A lysine, the only helical residue among strands and loops, marked the binding site on the target, a DUF3846 domain-containing protein from Clostridia. The binder was a nanobody. All structures and binding outcomes described here were computed, and none was measured.

Target sequence: MNTYEVTITETLERKIEVEAESVEEAQRRVKEGWENSDYILLPDDFSDVNFSTKEIGNQKIKVVLLEPGKIARTAEIGTSLKDLQEIVDGYIETAHFFDEPVCLVCNEEGKVRELPINRGIYDKNKKLIDVIVGTAFICDCSGEEFGSLSDEQIKKYTKELMYPEKFYFNGNEIVGKKFNPNNREHER

Starting nanobody sequence: QVQLVESGGGLVQAGGSLRLSCAASGNISGINVTGWYRQTPGSQRELVATILRIGGRNAGNTNYVDSVKGRFTISGDNAKNTVYLQMSSLKPEDTAVYYCNLNAISTGGDLEYEYWGQGTQVTVSS

Modelled complex:
């Protein structure tokens, strides 16, 4: 069972003859008349109808999935609001941390709800600007809807965000330390 | 704007205990270092203890000045947006005005803004 959005577009047409000194004046006069309700198009003015359809909420997109305490991985996820909310465990928030139209999607209330620490977000100078909590994913956001990352983007962001982090205050600044959850070695 | 309100100070005999509270009001960034400083007349404020918080969660290490290690404990209560300093085995040397301080992280990783409470007096009699 799939969900679709169908847009119905009806075209009403009426030809109006006017006398004017120019094309521009003629159009202006008719437009002003229309704005003043001198011309009200009716069902008899119907000339055409078009239907456009798109499938919603059943497409899958390829993303980089970031889970607290786990190595980044590729995933295919559904794009319905319900699918996205199940992934982040709540209402979604979209953040634009990257130099291209790529988004990080996470839980809107993750910090208030005290979800587990995931990873830090750093600017181009390697300064920590935010910390992501709870499960998040990286996707394309160049269009009106979330889309799949390219294979090159998957490789890029999986590498850049591969490891989860722990955070500490060293007396001067907040520092993130990456760790490999598959290693048995204890690290600070 | 953020306002910090301290409470819990007072007079106590040496060896006694007090718990200071710092309640924060207003909007706080999701990443901050909250802590306690103390000051005696004629001296600079001294760091006493700090705690790293992310979204009200105690997410990192605590720091203590050496003179209070083992006697003081800093903690947070996320439901009340409050940070506590539990002071035990108090000494006359701990007599000071205690200030709550909050530093929130800004764009670029530097702390952007700093808030101070008005202070609460702790007096430890011999």
């Amino acid at each position: 069972m799939n969900t679709y959005e169908v847009t119905i577009t009806e075209t009403l047409e009426r030809k109006i003859e006017v006398e004017a000194e120019s094309v521009e004046e003629a159009q202006r006069r008719v437009k002003e008349g229309w704005e003043n309700s001198d011309y009200i198009l009716l069902p008899d003015d119907f000339s055409d109808v078009n239907f456009s359809t798109k499938e919603i909420g059943n497409q899958k997109i390829k993303v980089v999935l970031l889970e607290p305490g786990k190595i980044a991985r590729t995933a295919e996820i559904g794009t319905s609001l319900k699918d996205l909310q199940e992934i982040v465990d709540g209402y979604i928030e979209t953040a634009h941390f990257f130099d291209e139209p790529v988004c990080l999607v996470c839980n809107e209330e993750g910090k208030v709800r005290e979800l587990p620490i995931n990873r830090g977000i750093y600017d181009k100078n390697k300064k920590l600007i935010d910390v992501i909590v709870g499960t998040a994913f990286i996707c394309d956001c160049s269009g009106e809807e979330f889309g799949s990352l390219s294979d090159e983007q998957i490789k890029k962001y999986t590498k850049e965000l591969m490891y989860p982090e722990k955070f500490y205050f060293n007396g001067n600044e907040i520092v993130g330390k990456k760790f490999n959850p598959n290693n048995r070695e204890h690290e600070r | 704007q953020v306002q910090l309100v301290e409470s819990g100070g007072g007079l106590v005999q040496a060896g006694g205990s007090l718990r200071l509270s710092c309640a924060a009001s207003g909007n706080i960034s999701g990443i901050n270092v909250t802590g306690w400083y103390r000051q005696t007349p004629g001296s600079q404020r001294e760091l006493v203890a700090t705690i790293l918080r992310i979204g009200g969660r105690n997410a990192g290490n605590t720091n203590y000045v050496d003179s209070v290690k083992g006697r003081f404990t800093i903690s947070g209560d996320n439901a009340k947006n409050t940070v506590y300093l539990q002071m035990s085995s108090l000494k006359p040397e701990d007599t000071a005005v205690y200030y709550c301080n909050l530093n929130a992280i800004s764009t670029g990783g530097d702390l952007e803004y700093e808030y101070w409470g008005q202070g609460t007096q702790v007096t430890v009699s011999s």

Residues were numbered sequentially along each chain, not by an antibody scheme, and all substitutions were in the nanobody.

In the starting model, which was the first working design, Ile31 and Val33 of CDR1 and Leu52 and Ile54 of CDR2 covered a largely hydrophobic target surface including Ile117, Val131, Phe167, Tyr168, Phe169 and Ile174. CDR3 met target Leu128, and CDR2 Arg57 hydrogen-bonded to the backbone of target Glu114.

## Variant 1

Here was the takeaway for glycine 55 to asparagine, arginine 57 to glycine, isoleucine 105 to arginine and glycine 108 to asparagine: predicted binding held steady. The pose shifted, and CDR2 lost the Arg57 hydrogen bond. In CDR3, residue 105 exchanged target Leu128 for Ile174, and Asn108 settled against target Ile129. Gains may have offset losses, and the working design was retained.

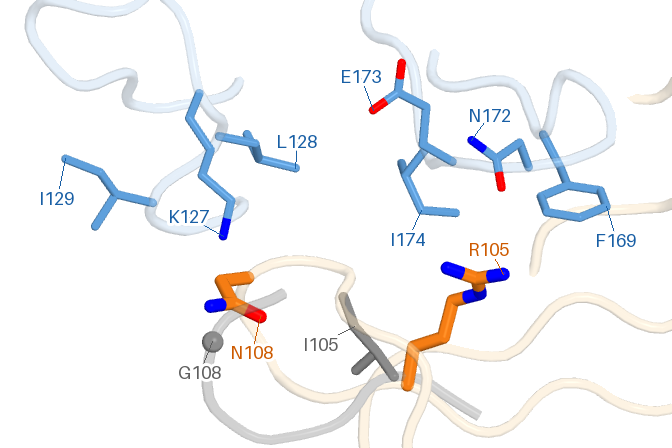
Arg105 and Asn108 near target Ile129 and Ile174, with the old binder laid onto the new pose (old side chains gray, new ones orange, target blue). Each close-up shows one of several predicted models, with close polar atoms joined by dashes; the text counts only contacts that most of the models share.

## Variant 2

With glycine 56 to aspartate in place, predicted binding was weaker than for the working design. This CDR2 glycine had grazed target Glu114, and the variant gave no reliable pose. Charge repulsion or lost backbone flexibility could have been responsible.

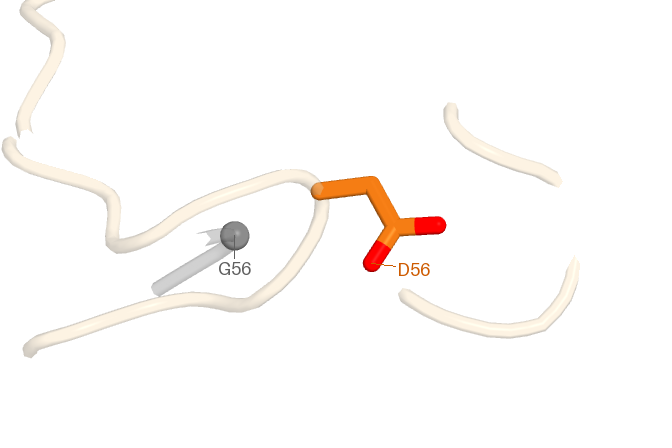
Glycine 56 to aspartate, with no target residue near enough to draw.

## Variant 3

For glycine 108 to arginine, computed affinity fell. The CDR3 glycine had lain at the edge of target Lys127, Leu128 and Ile129. The variant could not be placed confidently, so no contacts explained the decline.

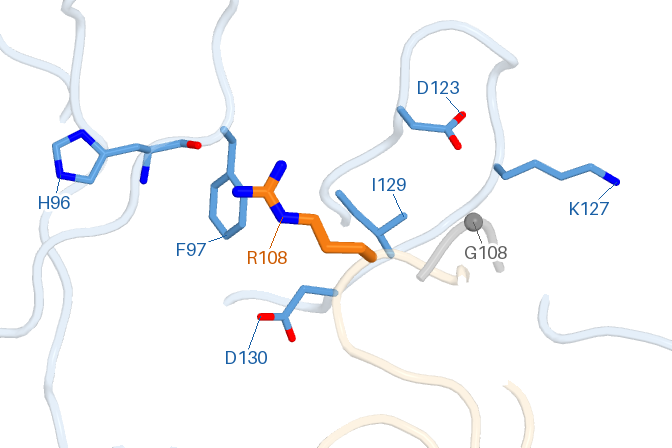
Glycine 108 to arginine, laid onto the earlier pose near target Phe97, Ile129 and Asp130.

## Variant 4

Valine 33 to leucine, glycine 55 to phenylalanine, glycine 56 to asparagine and glycine 108 to glutamine together worsened predicted binding. Val33 had rested on target Phe169 and Ile174, while the glycines made only glancing contact. Added bulk in all three loops may explain why no dependable pose emerged.

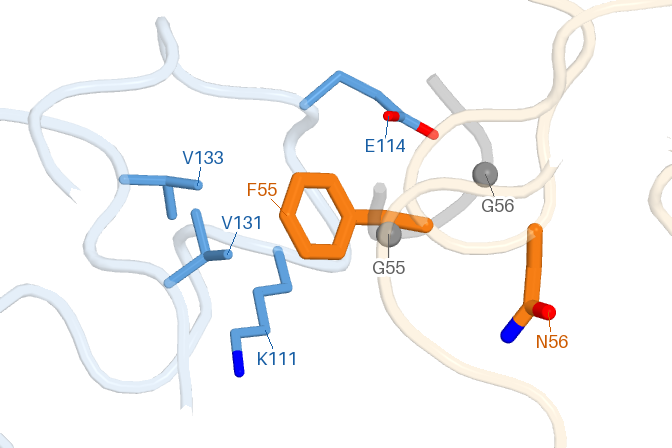
Phe55 and Asn56 near target Lys111 and Glu114.

## Variant 5

With valine 33 to isoleucine, glycine 55 to asparagine, glycine 56 to phenylalanine and glycine 108 to lysine, modelled binding was weaker. The pose was uncertain. Asn55 had been tolerated in variant 1, which suggested that the other substitutions, or the combination, were responsible.

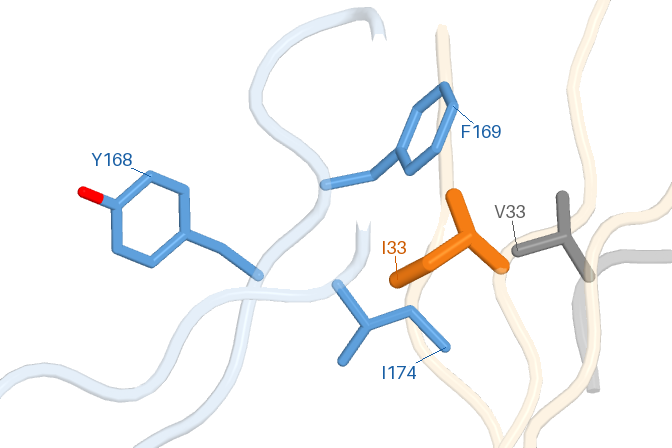
Valine 33 to isoleucine beside target Tyr168, Phe169 and Ile174.

## Variant 6

For glycine 55 to proline with glycine 108 to tyrosine, expected affinity dropped. Two flexible residues at the interface rim gave way to rings, and no convincing complex formed. Proline restricts the backbone and tyrosine needs room, but their effects were not separated.

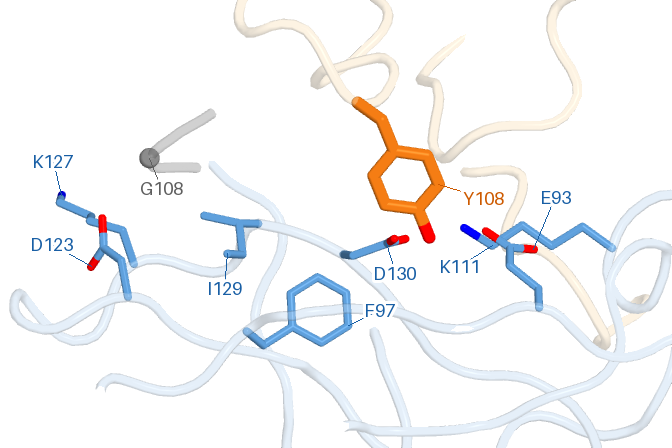
Tyr108 laid onto the earlier pose near target Glu93, Phe97 and Asp130.

## Variant 7

The result for isoleucine 31 to tyrosine, valine 33 to serine, threonine 50 to leucine and glycine 109 to valine was poorer predicted binding. Ile31 had lain against target Asp130 and Val131, Val33 and more loosely Thr50 against target Phe169, and Gly109 had bonded to the target's Leu128 backbone. With so much altered and no trustworthy pose, the cause remained open.

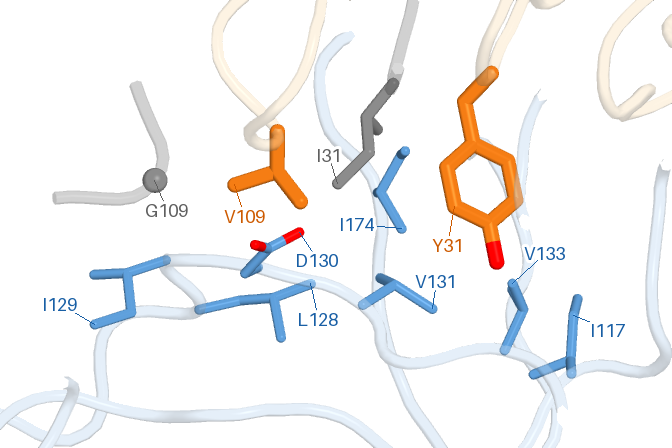
Tyr31 and Val109 near target Leu128, Asp130 and Val131.

## Variant 8

With valine 33 to alanine and aspartate 110 to glycine, predicted binding was stronger. In a shifted pose, Ala33 kept target Phe169 but released Ile174. CDR3 Asp110 had only brushed target Lys127, whereas Gly110 formed a backbone-to-backbone hydrogen bond with target Ile129. Smaller residues may have let the loops seat better, although neither substitution was tested alone. This became the working design.

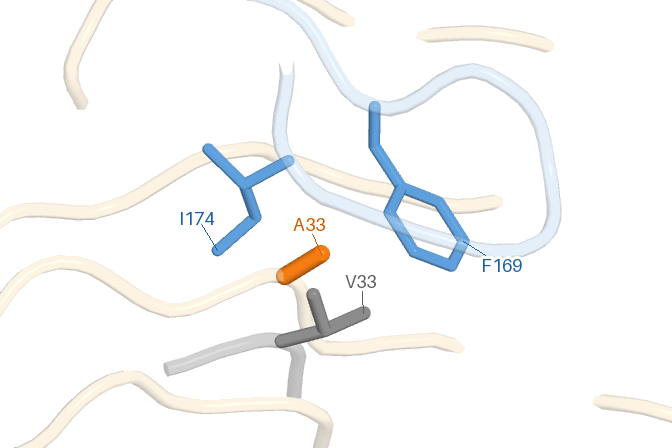
Valine 33 to alanine beside target Phe169 and Ile174.

## Variant 9

For serine 29 to isoleucine, isoleucine 31 to leucine, isoleucine 105 to phenylalanine and glycine 110 to methionine, computed affinity stayed level. The pose moved: Ile29 reached target Val112, Leu31 kept target Val131 and Ile174, and Phe105 left target Leu128 and Ile129 for Phe169 and Ile174. New packing perhaps balanced the backbone bond lost with Met110. The working design stood.

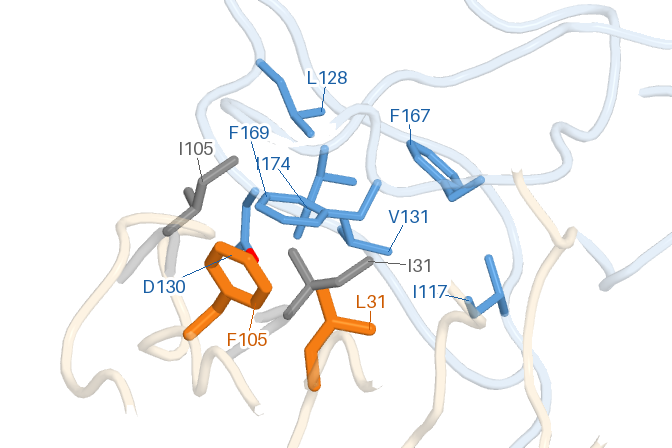
Leu31 and Phe105 near target Val131, Phe169 and Ile174.

## Variant 10

Glycine 108 to arginine improved predicted binding greatly. The glycine had offered a backbone hydrogen bond to target Asp130. Arginine kept it, formed salt bridges with target Glu93 and Asp130, packed against Ala95 and Phe97, and bonded to the Ile129 backbone. Its long aliphatic stem and charged tip suited this mixed hydrophobic and acidic patch, despite nearby target Lys111.

The same substitution had lowered predicted binding in variant 3, so Ala33, Gly110 or both apparently enabled it. This variant became the working design.

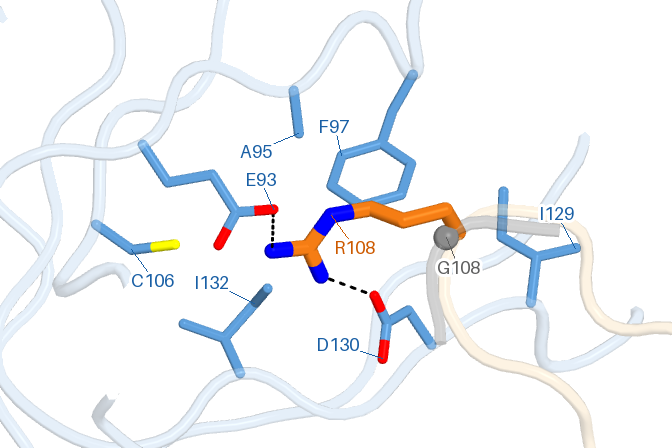
Glycine 108 to arginine among target Glu93, Ala95, Phe97 and Asp130.

## Variant 11

With glycine 56 to aspartate and asparagine 103 to tryptophan, modelled binding was weaker. CDR3 Asn103 had touched target Phe169, and tryptophan added Glu173, Ile174 and a hydrogen bond to the Asn172 backbone. Asp56 remained peripheral. Given variant 2, the aspartate may have outweighed those extra contacts.

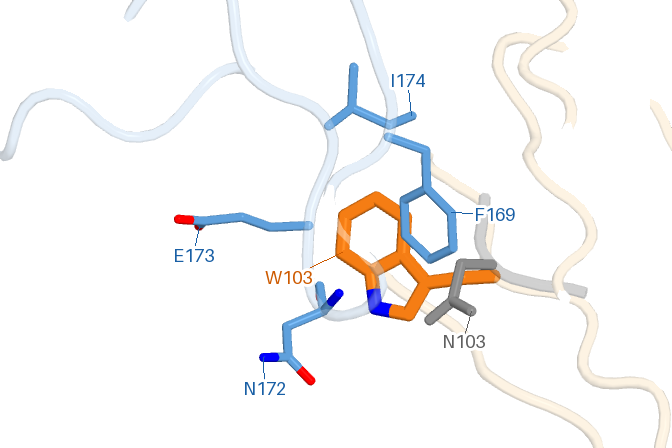
Asparagine 103 to tryptophan beside target Phe169, Asn172, Glu173 and Ile174.

## Variant 12

For isoleucine 54 to threonine, glycine 55 to glutamate, isoleucine 105 to proline and glycine 110 to arginine, predicted affinity fell sharply. No credible pose remained. The substitutions removed Ile54 from target Ile117, Val131 and Phe167, Ile105 from target Leu128 and Ile174, and the glycine bonded to target Ile129. Lost hydrophobic packing was one plausible cause.

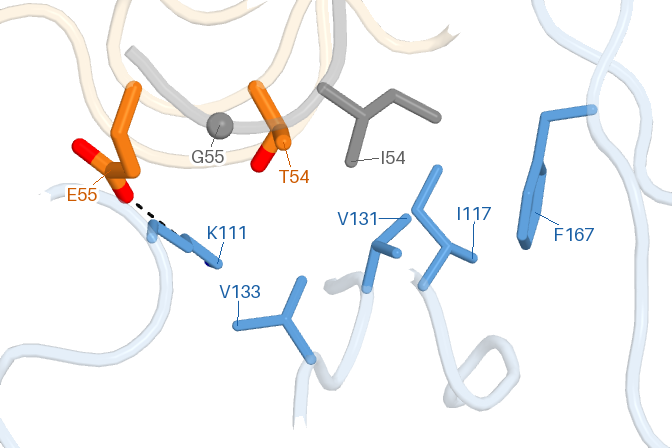
Thr54 and Glu55 near target Lys111, Ile117, Val131 and Phe167.

## Variant 13

The takeaway for glycine 30 to serine, asparagine 58 to threonine, serine 106 to glycine and glycine 109 to serine was improved predicted binding. CDR1 Gly30 had skimmed target Lys111, whereas Ser30 hydrogen-bonded to it. Residue 58 stayed off the target, and residues 106 and 109 remained marginal to target Ile129. Binder Arg57 gained a bond to the target's Leu115 backbone, and Arg108 no longer lay near the like charge of Lys111. Any of these could have helped, and all four substitutions entered the working design.

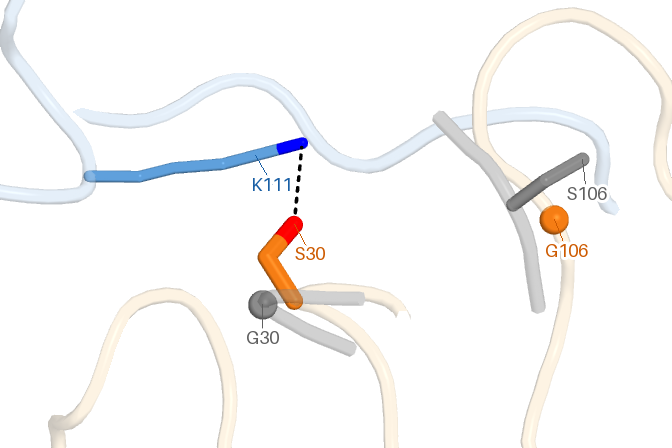
Glycine 30 to serine and serine 106 to glycine, shown with target Lys111.

## Variant 14

With isoleucine 31 to aspartate and leucine 52 to phenylalanine, expected binding was much weaker. Asp31 formed a salt bridge with target Lys111, but abandoned Val131 and Ile174 and sat near the like-charged Asp130. Phe52 lost target Tyr168. The binder's Ser30 hydrogen bond and its Arg108 salt bridge to Glu93 also disappeared. The new ion pair apparently could not repay these losses.

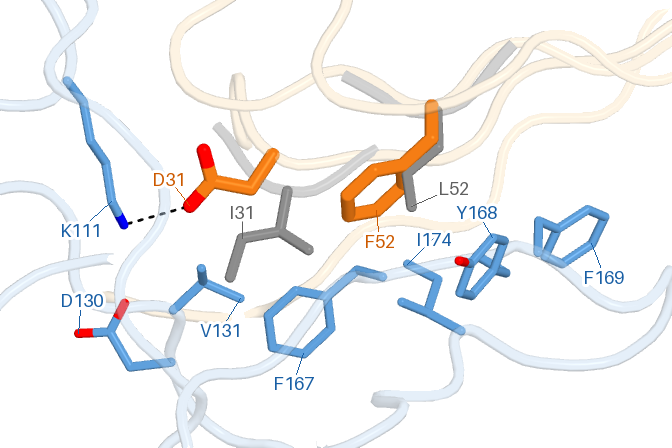
Asp31 and Phe52 near target Lys111, Asp130, Phe167 and Tyr168.

## Variant 15

For leucine 52 to tryptophan with glycine 106 to tryptophan, computed affinity dropped steeply. Trp52 kept target Phe167 and Tyr168 but traded Ile174 for Phe169, while Trp106 made little contact. The binder's hydrogen bonds from Ser30 to Lys111 and from Arg57 to Glu114 were lost, suggesting that added bulk disturbed neighboring residues.

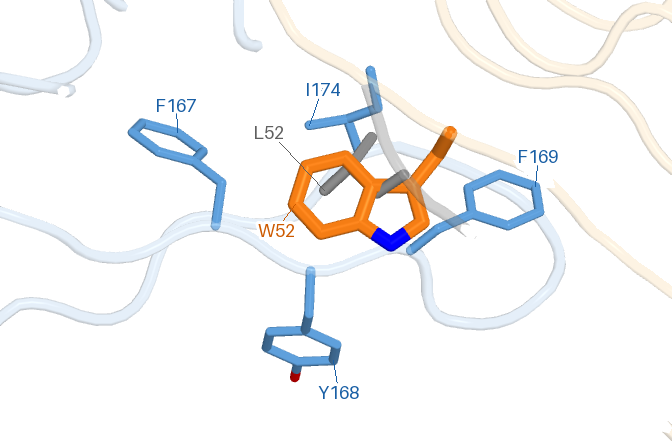
Leucine 52 to tryptophan beside target Phe167, Tyr168, Phe169 and Ile174.

## Variant 16

Glycine 55 to lysine worsened predicted binding markedly. The glycine had skirted target Lys111 and Glu114, and lysine merely grazed Lys111 and Val112. Binder Ile54 lost target Phe167, and Arg57 lost its bond to the Glu114 backbone. A distorted CDR2 loop or repulsion from Lys111 may have been responsible.

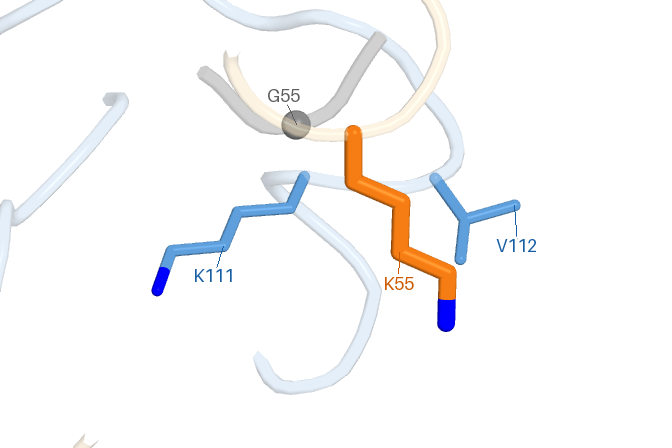
Glycine 55 to lysine near target Lys111 and Val112.

## The final design

Variant 13 was the best overall, with a confidently modelled interface and far stronger predicted binding than the start. It carried Ser30, Ala33, Thr58, Gly106, Arg108, Ser109 and Gly110.

Final nanobody sequence: QVQLVESGGGLVQAGGSLRLSCAASGNISSINATGWYRQTPGSQRELVATILRIGGRTAGNTNYVDSVKGRFTISGDNAKNTVYLQMSSLKPEDTAVYYCNLNAIGTRSGLEYEYWGQGTQVTVSS

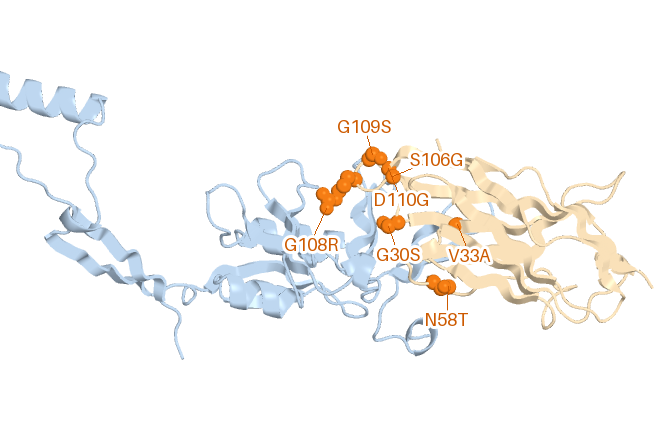
The final complex, with the target pale blue, the binder pale orange and side chains differing from the start as orange spheres.

The predictions favored aliphatic binder residues at 31, 52 and 54, covering target Ile117, Val131, Phe167, Tyr168 and Ile174. The clearest single gain came from Arg108, which paired with target Glu93 and Asp130, but only once Ala33 and Gly110 were present. A small polar residue at 30 suited target Lys111. Arg57 bonded to the target backbone at Glu114 and Leu115, although one variant tolerated its loss, and position 105 accepted several large side chains.

The predictions argued against lysine at 55 and aspartate at 56, where glycine was the safer choice. With less certainty, because the substitutions came in groups, they also disfavored aromatic residues at 52, polar residues at 31 or 54, and anything larger than valine at 33.